Tuning a minibinder against an acyl-CoA thioester hydrolase

A tryptophan, flanked on its strand by a valine and a leucine, marks the binding site on this acyl-CoA thioester hydrolase from Alphaproteobacteria. Nearby lie a helix of mixed charge and a loop bearing lysine and arginine. A 66-residue minibinder meets this surface mainly through its second and third helices.

The target sequence: MSQNSSSEKDPTIPYDMPIEVLPSDIDMMGHVNNTIYLRWVQEAATEHWDAVAHEDDHTAMVWLITRHEIDYKRPAFEGDKLVARTWVGYYEHHKCERFTEIIRLSDKRIMASVRTLWCPISQETKRTVRLSEEQIGRYSKGRKPA

The starting binder: QKKLSEEELFQLVRQAFEEALEENKGDDGEEFSEEFFEAFAKAFELFRKNGKSSREFFSFQFSFFQ

Here is the predicted structure of the unmutated complex.
């Protein structure tokens, strides 16, 4: 049976990106450098966007992170098998909220929990974009409730 | 116009980001300006025109802000 064209690109369904911890990711204290978690957050969000964006939107916009809020819960080490699990939140103040958890697969524990604000910018105008209602429905949980 | 090497592309974009951020000194300093949003979108377009993927662009952007 052919794939249904609706809802298969639903960004509220979490997207998982496998992570390989490299020797270069480890700091002098012997665990994953705290800044590396943000690299993984950005990479996972980019993969998710590439997977769910309609072609016209993918061509028309680029996204800039304007804020990260990260809780470092547990250190990760070389050899750990991790996944970045990422999903979208509300559209508020012309920015899209995104959540990411960095999860160790061996014990399912969360290494870091992240909230990120993404600002869409038009490739045509080079200015910030106000998403249409259709785009808000495609790429967020909707407008944040009052 | 001659093709940009990877190093030339990165330096050109780095300089553009630095100039856009410098112009915002003395501003509220809390958010990116319209000038920086414009520089960001132009940098992405330039990367794409030079055969760079979205992943490559965001890796560069991440490194610039670290």
């Amino acid at each position: 049976m052919s794939q249904n064209s609706s809802s298969e690109k639903d960004p509220t369904i979490p997207y998982d990106m496998p992570i390989e911890v490299l020797p270069s990711d480890i700091d002098m204290m012997g665990h994953v450098n705290n800044t590396i978690y943000l690299r993984w957050v950005q990479e996972a969000a980019t993969e998710h966007w590439d997977a769910v964006a309609h072609e016209d939107d993918h061509t028309a916009m680029v996204w800039l992170i304007t804020r990260h809020e990260i809780d470092y819960k547990r250190p990760a080490f070389e050899g750990d098998k991790l996944v970045a699990r990422t999903w979208v939140g509300y559209y508020e103040h012309h920015k899209c909220e995104r959540f990411t958890e960095i999860i160790r697969l061996s014990d399912k524990r969360i290494m870091a929990s992240v909230r990120t604000l993404w600002c869409p910018i038009s490739q045509e105008t080079k200015r910030t974009v106000r998403l249409s209602e259709e785009q808000i429905g495609r790429y967020s949980k909707g407008r944040k409730p009052a | 116009q001659k093709k940009l090497s990877e190093e030339e592309l990165f330096q050109l974009v780095r300089q553009a980001f630095e100039e856009a951020l410098e112009e915002n000194k003395g501003d509220d300093g809390e958010e990116f300006s319209e000038e920086f949003f414009e520089a960001f979108a132009k940098a992405f377009e330039l990367f794409r025109k030079n055969g760079k993927s979205s992943r490559e662009f965001f890796s560069f952007q991440f490194s610039f802000f670290q």

All structures and outcomes here are computed, so each gain or loss in binding is a prediction rather than a measurement. Every candidate makes one or two mutations in the incumbent, the best binder so far.

What happens with Ser59→Arg, in the binder's third helix?

Result: The candidate scores far above the starting design and becomes the incumbent. Serine has no lasting contact with the target, whereas arginine forms a salt bridge to target Glu43. That attraction appears to outweigh the like charge of target Arg39 close by.

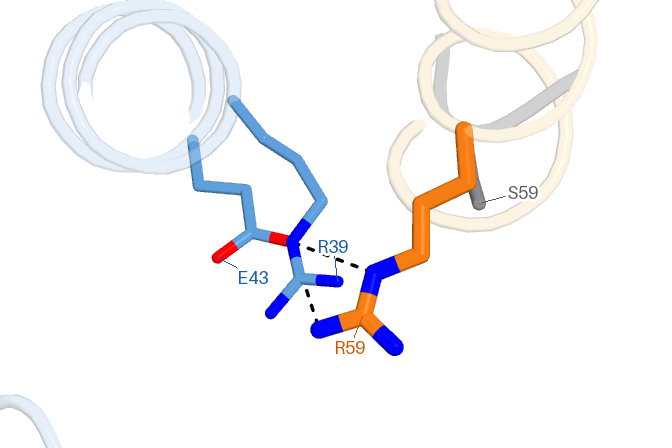
Ser59→Arg, with the old side chain gray, the new one orange, and target Arg39 and Glu43 blue. Dashes in these pictures mark polar contacts in a single prediction; the text follows the consensus of the predictions, so the two can differ.

How do Ala41→Met and Phe44→Tyr fare together in the second helix?

Result: The pair scores far below the incumbent. Binder Ala41 rests against target Lys126, and binder Phe44 against target Val62, but the candidate cannot be placed reliably. Both side chains grow, so crowding is plausible, though neither mutation can be singled out.

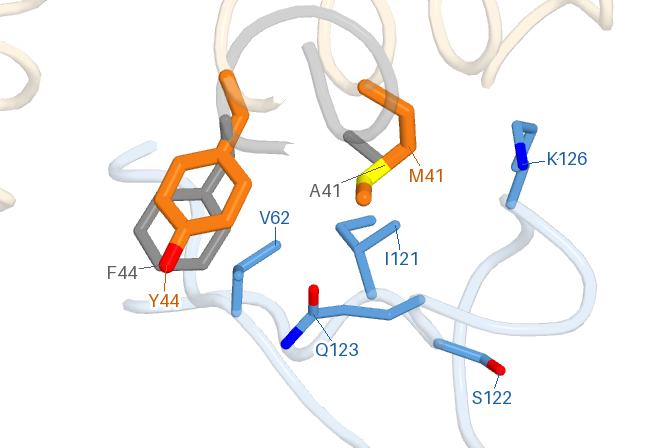
Ala41→Met and Phe44→Tyr near target Val62, Gln123 and Lys126.

What about Ala41→Glu alone?

Result: It scores far below the incumbent. Alanine's contact with target Lys126 gives way to an uncertain binding position. A nearby lysine might seem to invite an acid, but this spot may have room only for a small side chain.

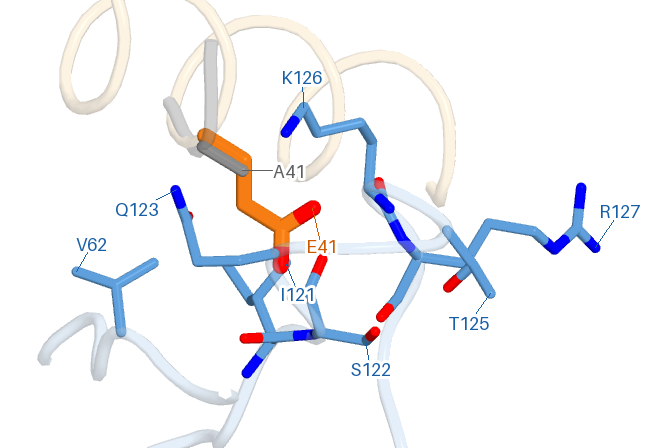
Ala41→Glu laid onto the earlier pose, near target Gln123 and Lys126.

What does Gln61→His do in the third helix?

Result: This candidate scores far below the incumbent. Glutamine grazes target Gln42 and Leu64, and histidine keeps only the faint touch on Leu64. So small a contact change does not explain the drop.

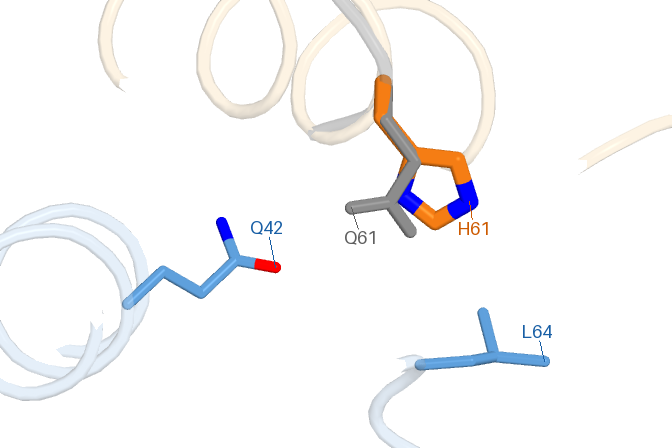
Gln61→His beside target Gln42 and Leu64.

Where do Glu34→Asp and Phe36→Ser, both in the second helix, leave the design?

Result: It scores far below the incumbent, with no dependable placement. Binder Glu34 skims target Arg127 and Thr128, while binder Phe36 covers target Leu64. Losing that hydrophobic cover could be costly, but so could shortening the acid.

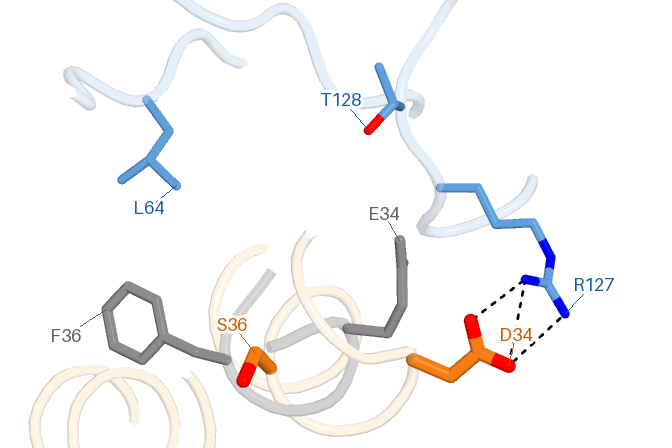
Glu34→Asp and Phe36→Ser with target Leu64, Arg127 and Thr128.

How does Phe62→Leu fare in the third helix?

Result: Leucine scores far below the incumbent. The phenylalanine ring lies against Leu38 and Arg39 on the target's helix, and the modelled complex becomes uncertain without it. Hydrophobic character alone seems insufficient here.

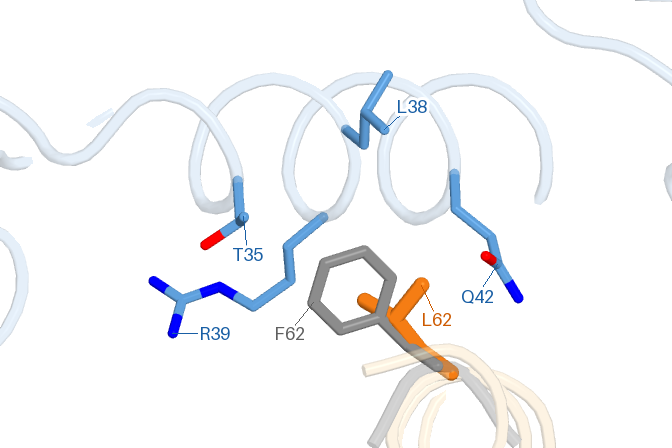
Phe62→Leu facing target Leu38, Arg39 and Gln42.

What if Phe62→Tyr comes with Glu45→Ala in the second helix?

Result: Together they score far below the incumbent. Alanine cannot keep the glutamate's salt bridge to target Lys126, and tyrosine adds a hydroxyl to the ring that meets target Leu38 and Arg39. No trustworthy arrangement emerges, and either mutation may be responsible.

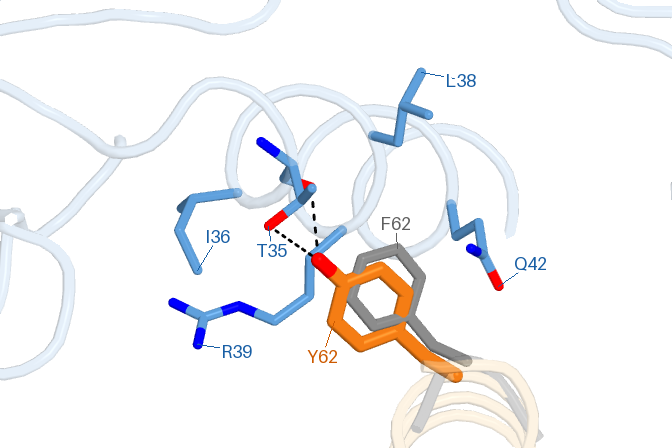
Phe62→Tyr near target Thr35, Leu38 and Arg39.

What follows from Phe40→Leu, in the second helix?

Result: The candidate scores far below the incumbent. Binder Phe40 spans target Val62, Trp63, Leu64 and Ile121, the hydrophobic center of the site. Leucine may fill that space less well, though its own contacts cannot be assigned reliably.

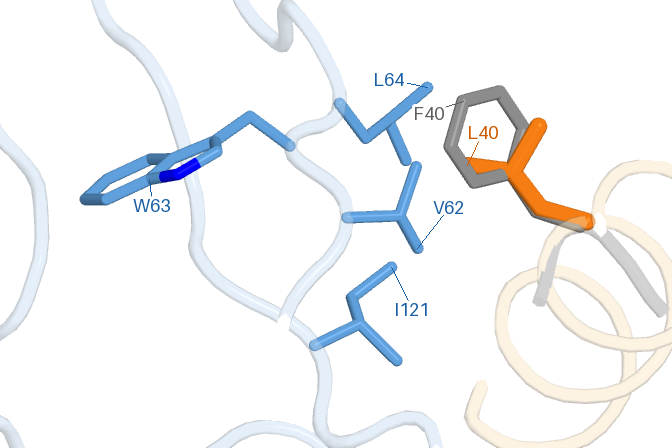
Phe40→Leu laid onto the earlier pose, with target Val62, Trp63, Leu64 and Ile121.

How do Glu31→Asp, in a binder loop, and Glu34→Gln compare with the incumbent?

Result: They score far below it, and the binder's position is unsettled. Aspartate shortens the side chain that forms a salt bridge with target Lys95, while glutamine removes a charge near target Arg127. Weaker charge pairing at either place is a possible cause.

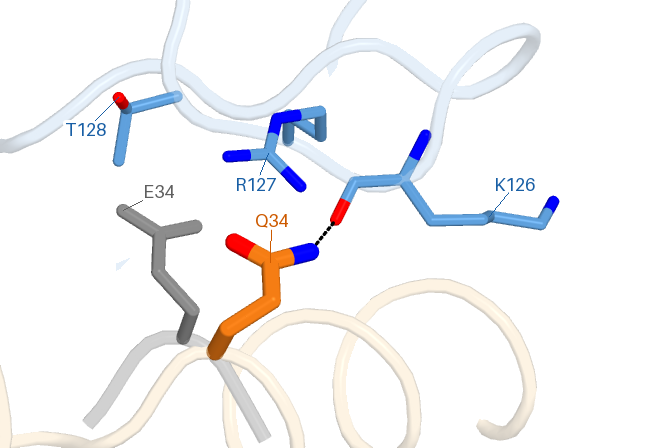
Glu34→Gln beside target Lys126, Arg127 and Thr128.

And Phe32→Val, in the same binder loop?

Result: Valine scores far below the incumbent. The phenylalanine leans on target Leu64 and Thr66, which a short, branched side chain probably struggles to reach. The prediction offers no firm geometry to confirm this.

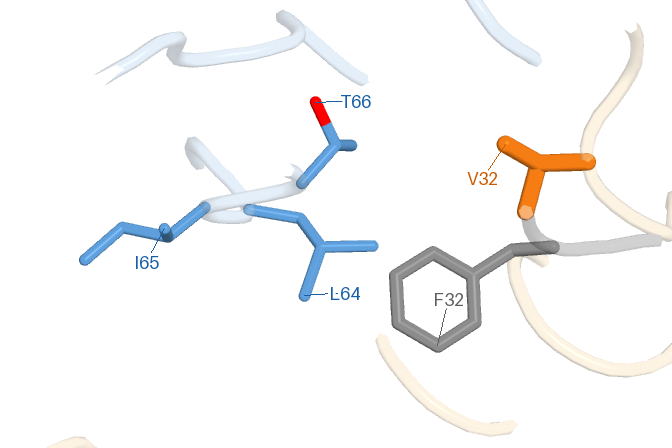
Phe32→Val laid onto the earlier pose, with target Leu64, Ile65 and Thr66.

What does Phe40→Ile bring?

Result: This mutation scores far below the incumbent. Isoleucine retains target Leu64 and Ile121 but gives up the ring's contacts with Val62 and Trp63. Binder Phe57 now reaches target Val62, apparently without making up the difference.

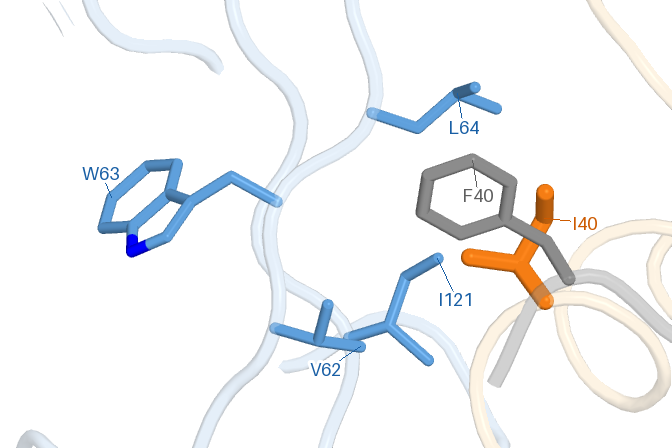
Phe40→Ile among target Val62, Trp63, Leu64 and Ile121.

What happens with Arg59→His?

Result: Histidine scores far below arginine and leaves the docking in doubt. Shorter and mostly uncharged at neutral pH, it is unlikely to sustain the salt bridge to target Glu43, which serine also lacks.

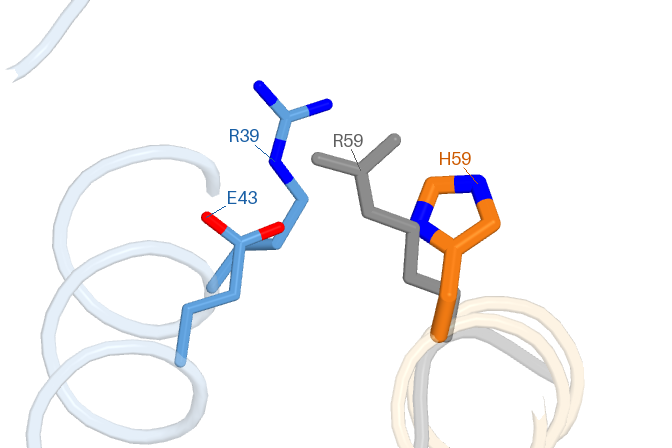
Arg59→His near target Arg39 and Glu43.

How does Gln66→Val fare at the binder's tail?

Result: It scores below the incumbent. Valine settles against target Thr35, which glutamine only brushes. Closer contact need not improve predicted binding, and here the contacts leave the decline unexplained.

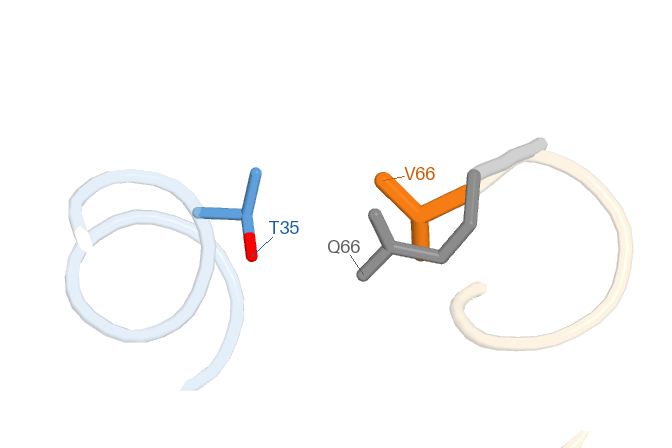
Gln66→Val beside target Thr35.

What comes of combining Glu31→Thr and Phe36→Leu?

Result: The combination scores far below the incumbent and has no well-defined position on the target. Threonine lacks the charge that pairs with target Lys95, and leucine replaces the ring covering target Leu64. Their separate costs are unknown.

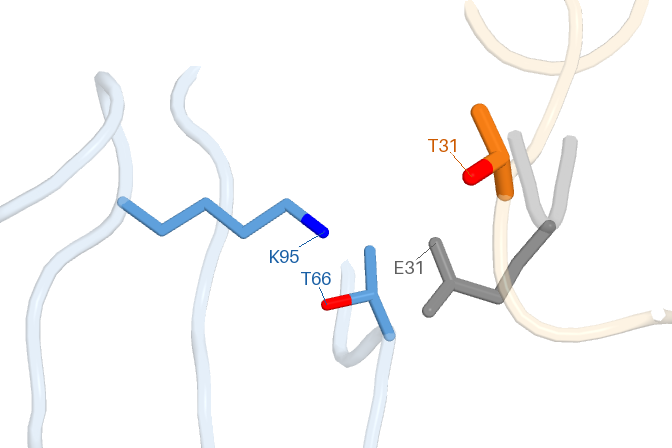
Glu31→Thr with target Thr66 and Lys95.

What does Glu34→Tyr do by itself?

Result: Tyrosine scores far below the incumbent, and its placement is unreliable. Although the glutamate makes only glancing contact with target Arg127 and Thr128, charges attract over a distance, so it may contribute more than that contact suggests.

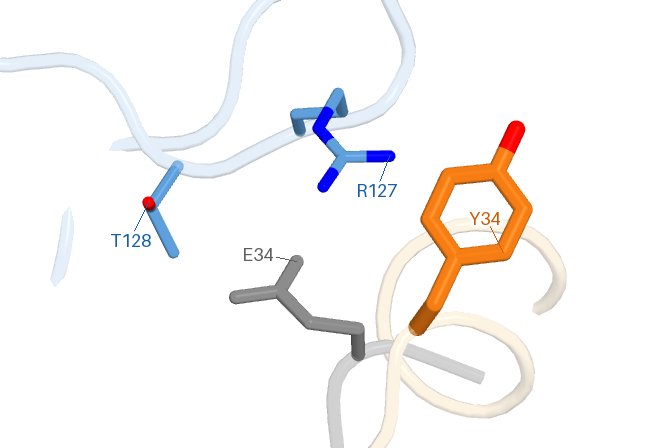
Glu34→Tyr near target Arg127 and Thr128.

Where does Glu45→Ser land?

Result: The candidate scores below the incumbent. A salt bridge to target Lys126 is exchanged for faint contacts with target Gln123 and Lys126. This suggests that a long, acidic side chain suits the target's basic loop.

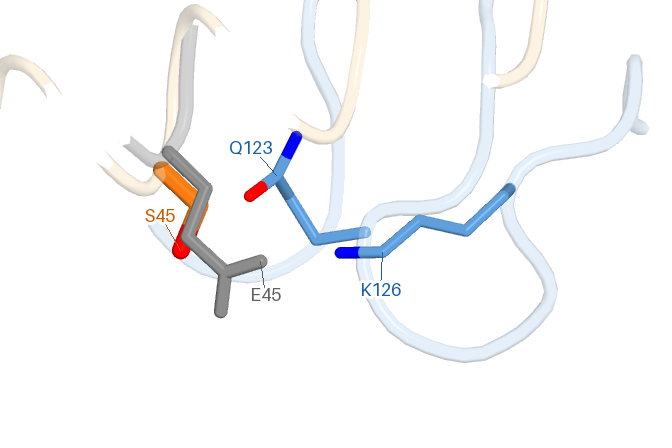
Glu45→Ser beside target Gln123 and Lys126.

And Glu34→Val?

Result: It scores far below the incumbent. The light touch on target Arg127 and Thr128 gives way to an unresolved complex. Valine and tyrosine differ greatly in shape, so the charge they both lack is a plausible common cause.

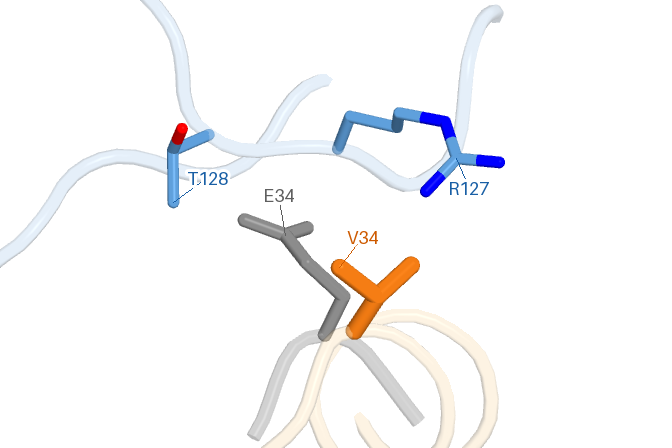
Glu34→Val with target Arg127 and Thr128.

What happens with Phe58→Tyr, in the third helix?

Result: Tyrosine scores above the incumbent and is carried forward. It keeps phenylalanine's backbone hydrogen bond with target Gln42 and its contact with target Thr46. Its packing shifts from target Gln42 to Val62 and Trp63, and it hydrogen-bonds to the Trp63 backbone, presumably through the added hydroxyl. An exposed strand backbone can offer polar partners even amid hydrophobic side chains, which may explain the gain.

Elsewhere, binder Phe57 meets target Val62, and binder Gln61 bonds to the backbone of target Trp63 while resting on Leu64. Binder Phe37 loses target Cys119, and binder Arg55 loses its salt bridge to target Glu43.

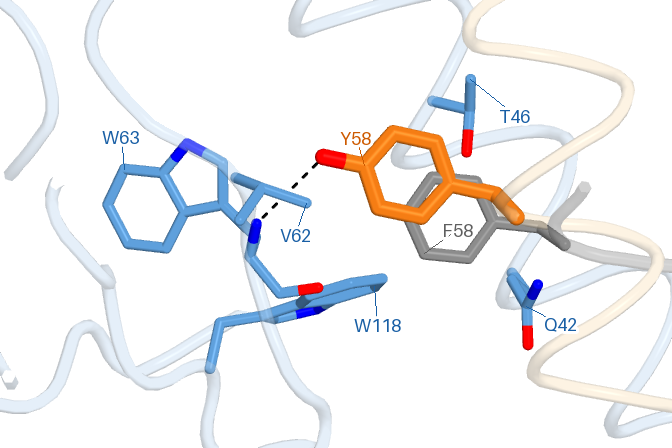
Phe58→Tyr among target Gln42, Thr46, Val62, Trp63 and Trp118.

How do Phe40→Val and Phe62→His fare together?

Result: The pair scores above the incumbent and replaces it. Valine holds target Val62 and Ile121 but releases Trp63 and Leu64. Histidine keeps target Leu38 and Arg39 and adds Gln42, while binder Phe37 regains target Cys119. A polar ring may suit that partly polar target helix, but neither mutation is isolated. The contacts do not explain why valine is tolerated where leucine and isoleucine score poorly, although those candidates lack binder Tyr58 and His62.

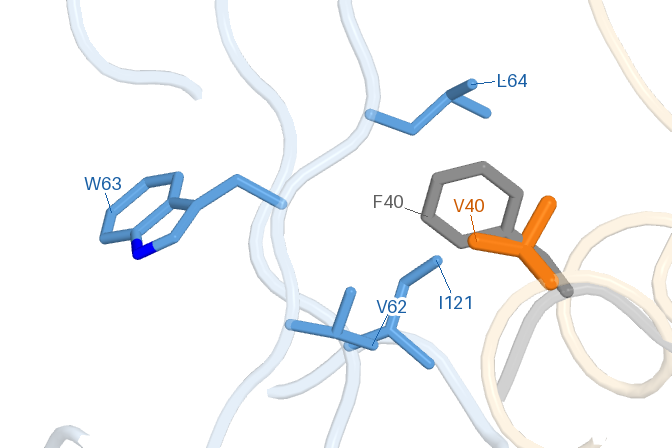
Phe40→Val with target Val62, Trp63, Leu64 and Ile121.

The best design overall carries Phe40→Val, Phe58→Tyr, Ser59→Arg and Phe62→His. It scores far above the start, and its interface is predicted with confidence.

Its sequence: QKKLSEEELFQLVRQAFEEALEENKGDDGEEFSEEFFEAVAKAFELFRKNGKSSREFYRFQHSFFQ

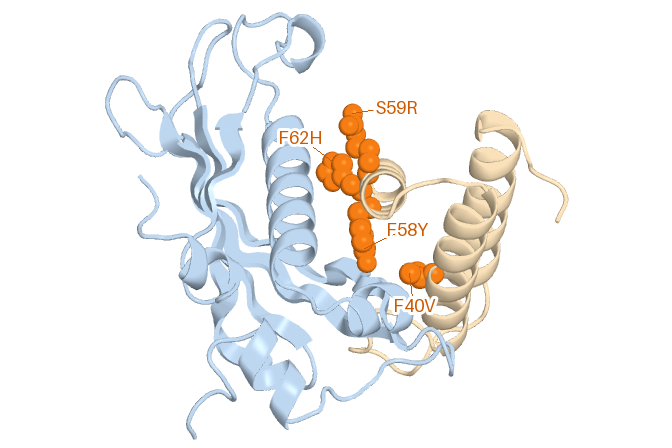
The final complex, with the target pale blue, the binder pale orange and the side chains changed from the start as orange spheres.

What, then, does this target want from a binder? The predictions favor hydrophobic cover for its strands. Binder Phe32, Phe36 and Phe37 gather around target Leu64, while binder Val40, Phe44 and Phe57 meet target Val62. Binder Tyr58 and Gln61 add hydrogen bonds to the strand backbone, and binder His62 lies against the target's helix.

Around this center, the predictions favor long side chains of complementary charge. Binder Glu31, Glu34 and Glu45 pair with target Lys95, Arg127 and Lys126, respectively, and binder Arg55 and Arg59 with target Glu47 and Glu43.

On the binder, they disfavor removing the charge at 34, 45 or 59, shrinking Phe32 to valine, putting histidine at 61 and, probably, enlarging Ala41. Positions 40 and 62 call for care: leucine at either, or isoleucine at 40, scores poorly as a single mutation, and Val40 and His62 are supported only as a pair, alongside Tyr58.